The target is an anti-sigma factor antagonist from Nonomuraea fuscirosea, possibly a single domain of the full protein. The binder is a helical miniprotein of 69 residues.

Target sequence: MDDPEEMVCVVSMSVDGRAWIVQVHGFMDFRHAALLREQVDAVLRGAHVPVLIVDLSTVAFCDSSGLSALVYALRRCRNASTHLILTGVRGTQERWMTITGLSRIFDRRPNVTDALPAAAG

Starting binder: SPRAVIERARREGRSPSEALLEALYDALDRFFERIAERGPDPDDPEVRAAGRYFFDTLRALAEAMERER

The site is largely helical. One stretch of the target, from Ser64 to Asn79, mixes serines and hydrophobic side chains with Arg75 and Arg78. Another runs from Trp96 to Ile105 and includes a loop at Gly101.

Every structure and outcome described here is computed, and none is measured. Each variant is compared with the baseline, the best design so far. Initially this is the starting binder, which the calculation cannot place reliably on the target.

## Variant 1: L58I and A62S

These swaps in the binder's third helix leave the ranking about the same. Isoleucine keeps leucine's volume and serine adds a hydroxyl, but the binder's position remains uncertain. Neither is kept.

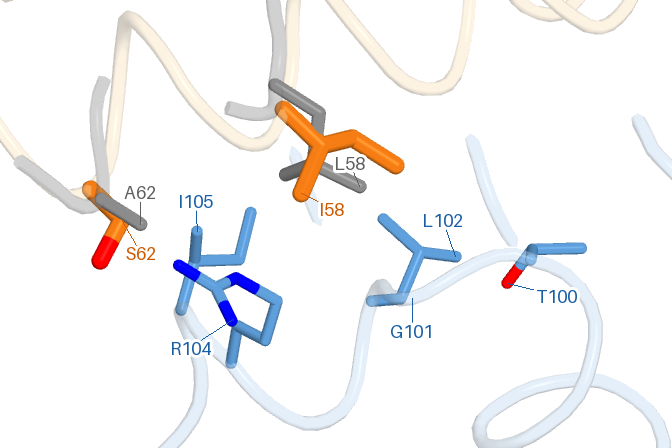
L58I and A62S near target Thr100, Arg104 and Ile105, with old side chains gray, new ones orange and target residues blue. In every panel, a dashed line is a polar contact in that particular model; the text follows the consensus of the predictions, so the two can differ.

## Variant 2: L58G

With L58G, the design ranks lower. There are no dependable contacts to explain this, though glycine removes hydrophobic surface and tends to destabilize a helix.

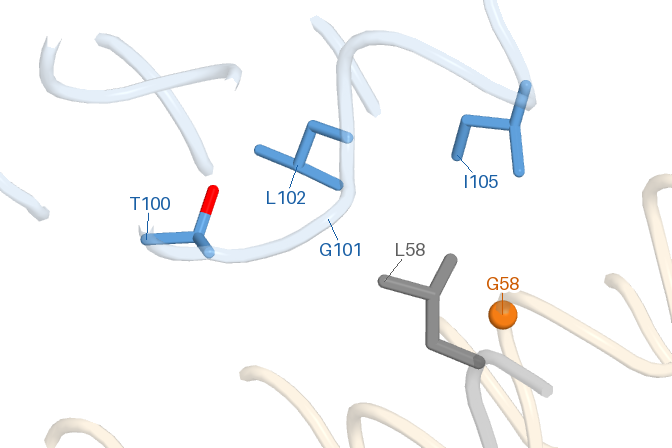
L58G with target Thr100, Gly101, Leu102 and Ile105.

## Variant 3: L58F and E68V

The calculation disfavors this pair. It enlarges binder residue 58 and removes a charge near the end of the same helix. Placement is still unresolved, and the two effects cannot be separated.

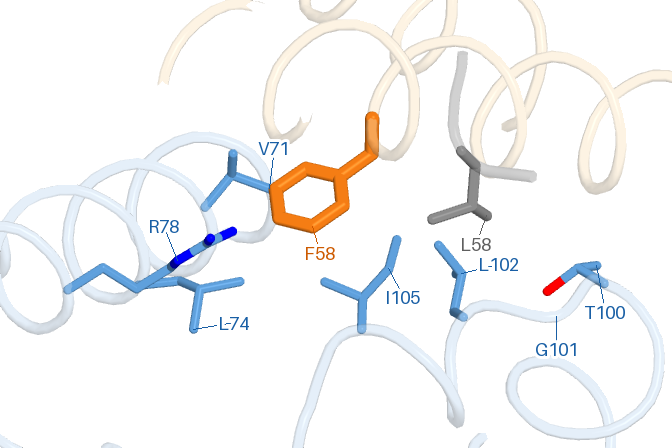
L58F with target Val71, Leu74, Leu102 and Ile105.

## Variant 4: R59K

R59K, also in the third helix, ranks level with the baseline. The lysine preserves the positive charge and only grazes target Arg104, an unlikely partner for another cation. The swap is not retained.

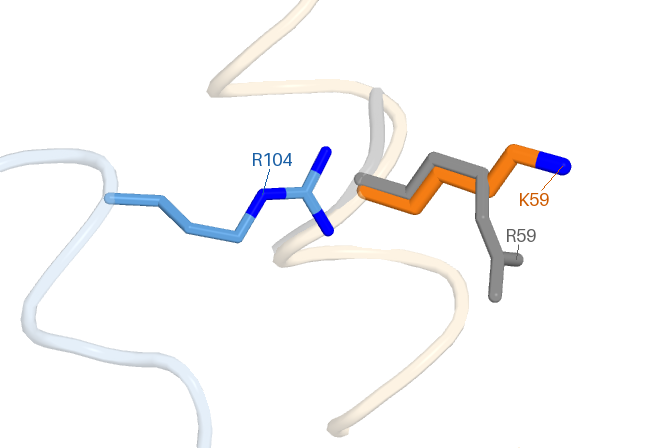
R59K with target Arg104.

## Variant 5: L21R and D29S

Together, these swaps in the binder's second helix rank worse. One puts a charge in place of a hydrophobic group, and the other removes an acid. Neither design has a settled orientation, so the cause is unclear.

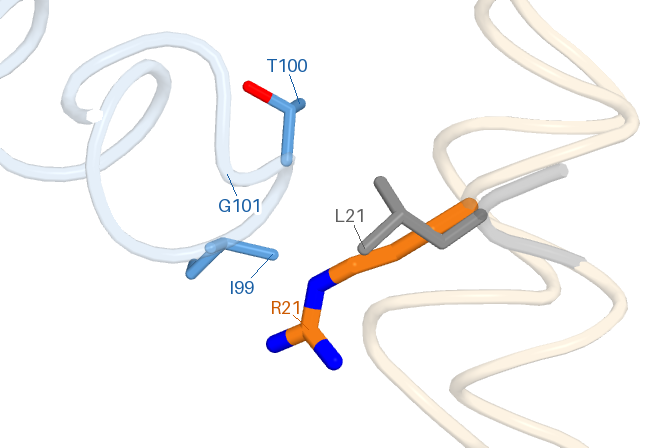
L21R with target Ile99, Thr100 and Gly101, the old binder laid onto the new pose.

## Variant 6: L21I and F54M

The ranking hardly moves with L21I and F54M. Both positions, in the second and third helices respectively, stay hydrophobic, and no clear binding mode emerges. The baseline stands.

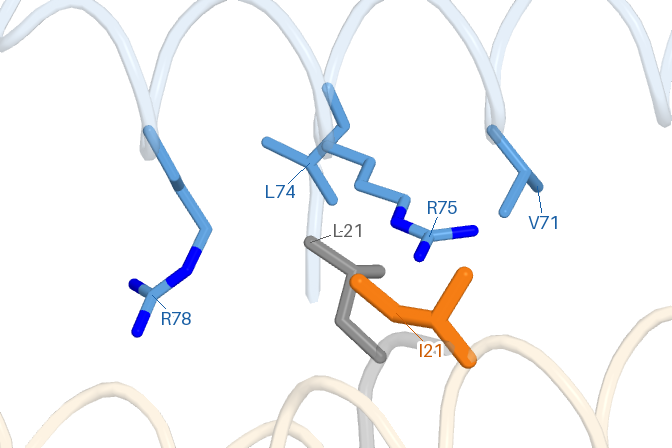
L21I with target Val71, Leu74, Arg75 and Arg78.

## Variant 7: L24A

L24A is disfavored by the calculation. Shortening this leucine in the second helix could weaken the binder's own core or a potential interface, but the model is too uncertain to say which.

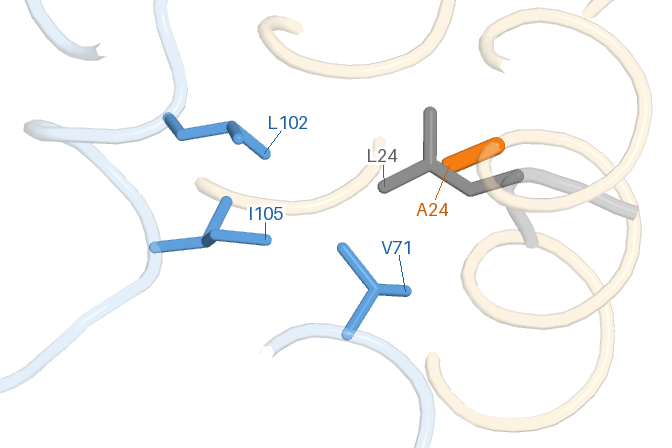
L24A with target Val71, Leu102 and Ile105.

## Variant 8: L24F and L28E

This variant ranks lower. The swaps put a ring and a charge one turn apart on the second helix. Burying glutamate is usually costly, although no trustworthy contacts show that this happens here.

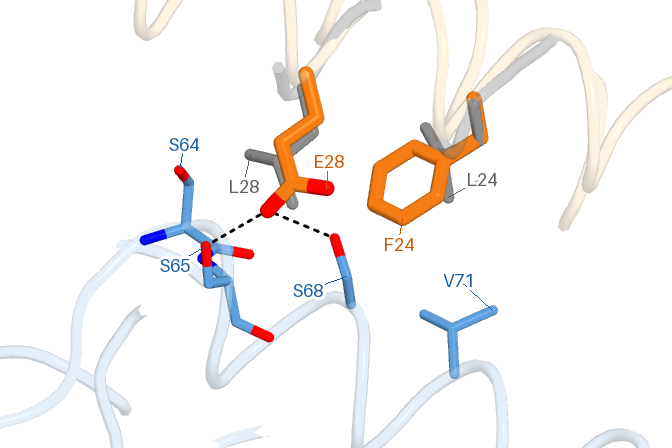
L24F and L28E with target Ser64, Ser68 and Val71, the old binder laid onto the new pose.

## Variant 9: L21V and L58I

Combining L21V with L58I gives a worse ranking. Both new side chains branch close to the backbone, which helices generally tolerate less well than leucine. With the binder still unplaced, that explanation is tentative.

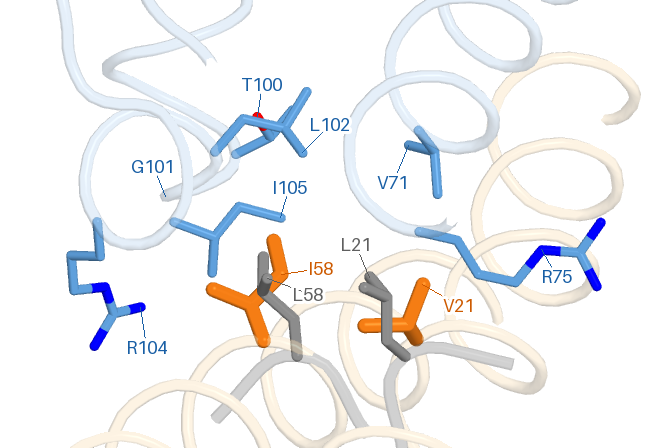
L21V and L58I with target Val71, Arg75, Leu102 and Ile105.

## Variant 10: L58Y

The calculation disfavors L58Y, and the pose stays undefined. Glycine and tyrosine each rank below leucine at binder position 58, suggesting a preference for a medium-sized aliphatic side chain. The starting binder remains the baseline.

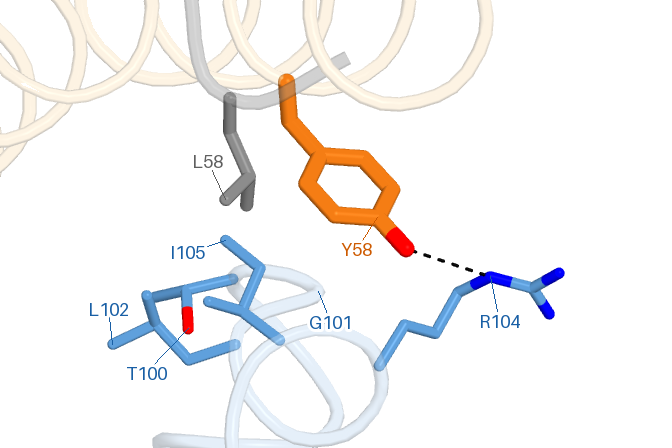
L58Y with target Thr100, Leu102, Arg104 and Ile105.

## Variant 11: F54Y

With F54Y, the modelled interface improves. Binder Phe54 has no assignable partner, whereas Tyr54 rests against target Thr100 and hydrogen bonds to its backbone. The only chemical addition is a hydroxyl, so this directional bond plausibly helps fix the third helix in place. The variant becomes the baseline.

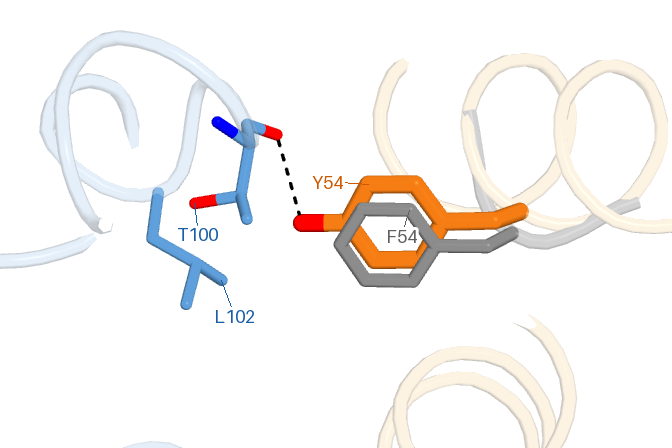
F54Y with target Thr100 and Leu102.

## Variant 12: F32L and L61V

These swaps make little difference to the ranking. In the second helix, binder Phe32 covers target Ser64, Leu67, Trp96 and Thr100, while leucine reaches only Ser64. In the third, Val61 keeps leucine's contact with target Ile105.

Meanwhile, binder Glu18 comes against target Arg78 and Asn79, and binder Leu21 against Arg78. These gains may offset the lost packing. Neither swap is carried forward.

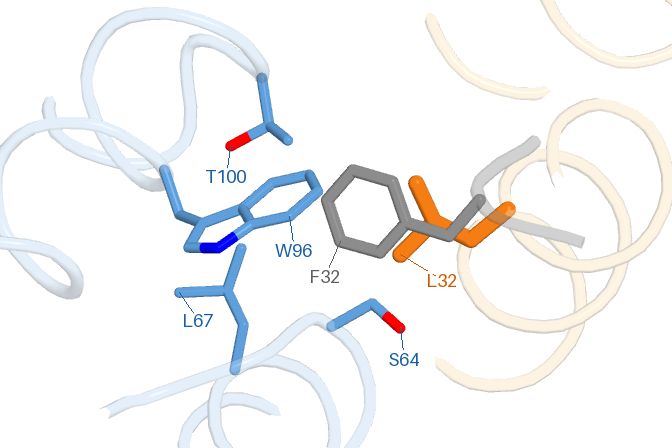
F32L with target Ser64, Leu67, Trp96 and Thr100.

## Variant 13: F32V

The modelled interface deteriorates with F32V. The ring's contacts around target Leu67 and Trp96 give way to an uncertain placement of the binder. Since leucine is tolerated in the preceding pair, a ring may be dispensable, but valine is probably too short or awkwardly branched.

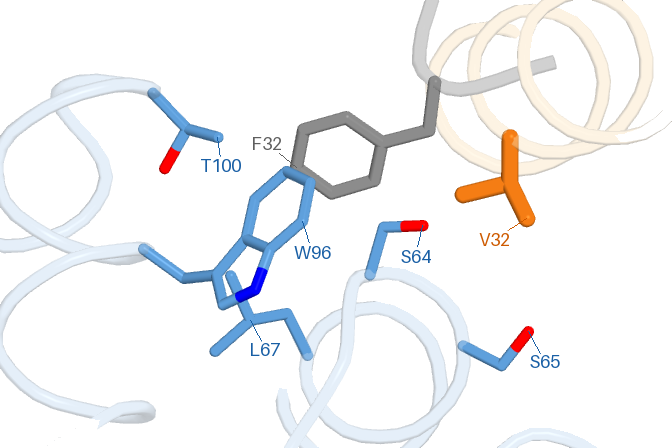
F32V with target Ser64, Leu67, Trp96 and Thr100.

## Variant 14: E18N and A62I

The design ranks higher with these swaps. In the second helix, binder Glu18 only brushes target Asn79, whereas Asn18 hydrogen bonds to target Arg78. In the third, Ile62 turns alanine's marginal contact with target Arg104 into packing, presumably using the hydrocarbon part of the arginine.

Binder Leu58 loses contact with target Ile105. Either swap could account for the net gain, and both enter the baseline.

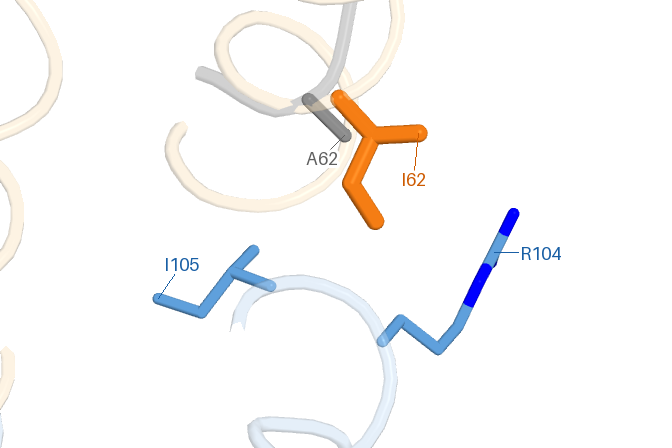
A62I with target Arg104 and Ile105.

## Variant 15: N18R and Y54F

This pair ranks far worse. Binder Asn18 and Tyr54 hydrogen bond to target Arg78 and the Thr100 backbone, respectively, and with both replaced the binder can no longer be positioned reliably. Arg18 may repel Arg78, and Phe54 lacks the bonding hydroxyl. The result agrees with the earlier gain from tyrosine, though it does not isolate either swap.

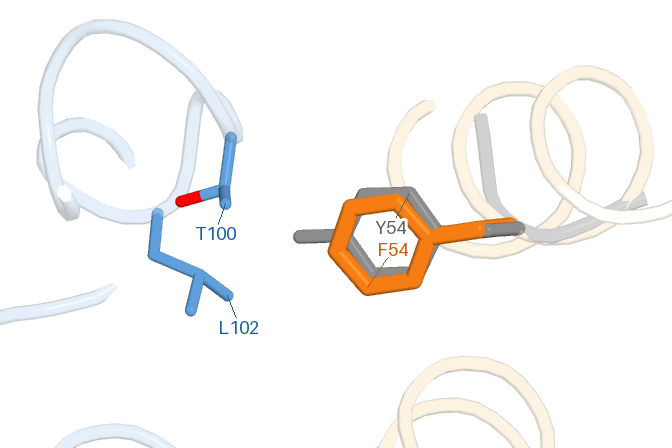
Y54F with target Thr100 and Leu102, the variant laid onto the earlier design's pose.

## Variant 16: L21V and D29N

The modelled interface improves greatly with these swaps in the second helix. Binder Val21 keeps leucine's contacts with target Leu74 and Arg75 and adds Arg78. Asn29 preserves aspartate's hydrogen bond to target Ser68 without the charge.

Elsewhere, binder Leu28 gains target Val71 and binder Tyr54 gains target Leu102, while binder Tyr25 leaves Ser68. A smaller residue 21 may let the helices seat more closely, and a neutral amide may be easier to bury. Neither swap is tested alone, and L21V also appears in the lower-ranked variant 9, so context may matter. Both join the baseline.

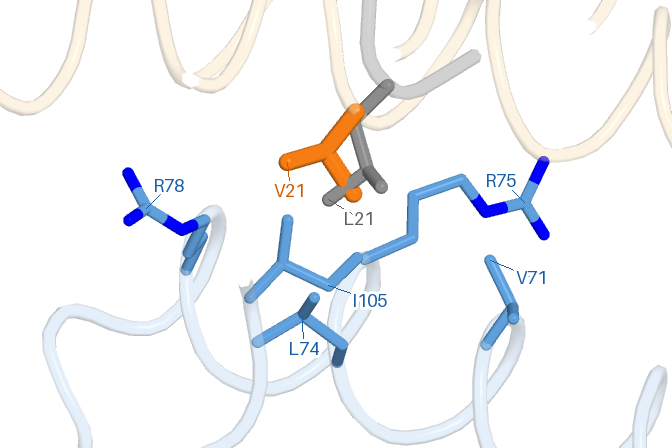
L21V with target Leu74, Arg75 and Arg78.

## Variant 17: E22D and D26E

Exchanging these acids in the second helix leaves the ranking essentially unchanged. Binder Asp22 lies against target Arg75, as glutamate does, and adds a hydrogen bond to target Asn79. Binder Arg14 also bonds to Asn79, but Tyr54 loses target Leu102. Residue 26 has no persistent partner in either form. The baseline is retained.

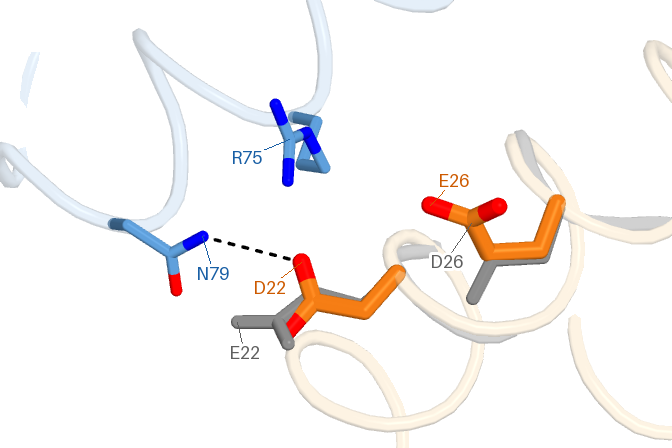
E22D and D26E with target Arg75 and Asn79.

## Variant 18: E22D and R59A

The calculation neither favors nor disfavors this pair. Binder Asp22 again keeps the Arg75 contact, and both it and binder Arg14 bond to target Asn79. Neither arginine nor alanine at binder position 59 engages the target consistently. The added bonds may bring little because they compete with water. Neither swap is kept.

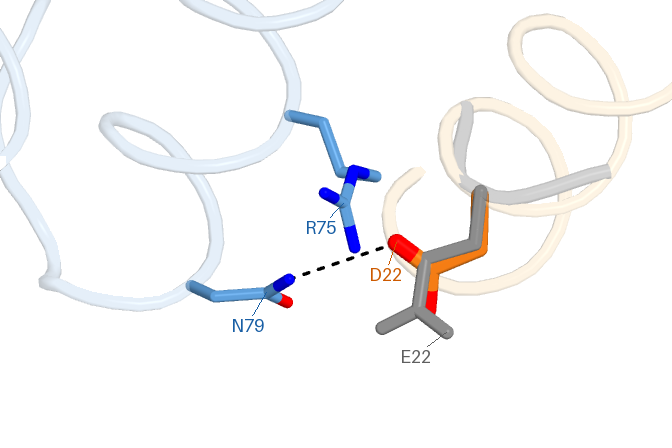
E22D with target Arg75 and Asn79.

## Variant 19: N29S and F55H

With N29S and F55H, the design ranks much lower. Binder Ser29 loses asparagine's hydrogen bond to target Ser68, probably for lack of reach. In the third helix, the more polar His55 only skims target Thr100, where phenylalanine sits snugly. Binder Tyr25 regains Ser68, evidently without making up the difference. Either loss could dominate, and both swaps are discarded.

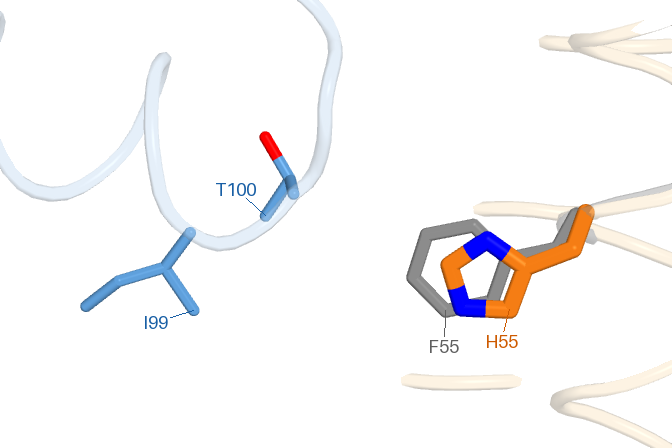
F55H with target Ile99 and Thr100.

## What the predictions favor

The best design is variant 16, carrying E18N, L21V, D29N, F54Y and A62I. It ranks far above the starting binder and has a confidently predicted interface.

Final binder: SPRAVIERARREGRSPSNALVEALYDALNRFFERIAERGPDPDDPEVRAAGRYYFDTLRALIEAMERER

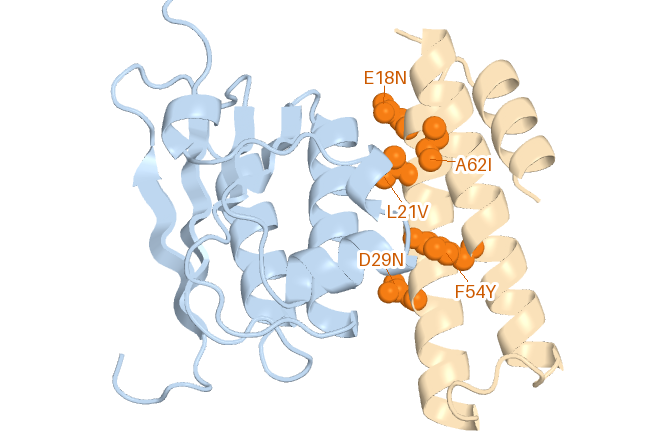
The final complex, with the target pale blue, the binder pale orange and side chains that differ from the start as orange spheres.

Along the binder's second helix, the predictions favor a hydrophobic strip with neutral hydrogen-bonding groups beside it. Ser17 and Asn18 bond to target Arg78, and Asn29 to target Ser68. Compact Val21 fits against target Leu74, Arg75 and Arg78, while Tyr25 and Leu28 cover the surface around target Val71. Binder position 22, beside Arg75, accepts either acid. Position 32 suits a large hydrophobic side chain facing target Leu67 and Trp96.

On the third helix, the clearest single preference is Tyr54, whose hydroxyl reaches the backbone of target Thr100. Binder Phe55 also covers Thr100, and binder Leu58 meets target Gly101. Hydrophobic Leu61, Ile62 and Met65 of the binder lie against target Arg104 and Ile105.

The calculations disfavor alanine at binder position 24, valine at 32, and glycine or tyrosine at 58, although the results at 24 and 58 come from poorly defined poses. Paired swaps also argue, less directly, against arginine at 18 or 21, glutamate at 28, serine at 29 and histidine at 55. Extra bonds to target Asn79 bring no predicted advantage in the variants tried, so the modelled priority is close hydrophobic packing supported by hydrogen bonds to target Ser68, Arg78 and Thr100.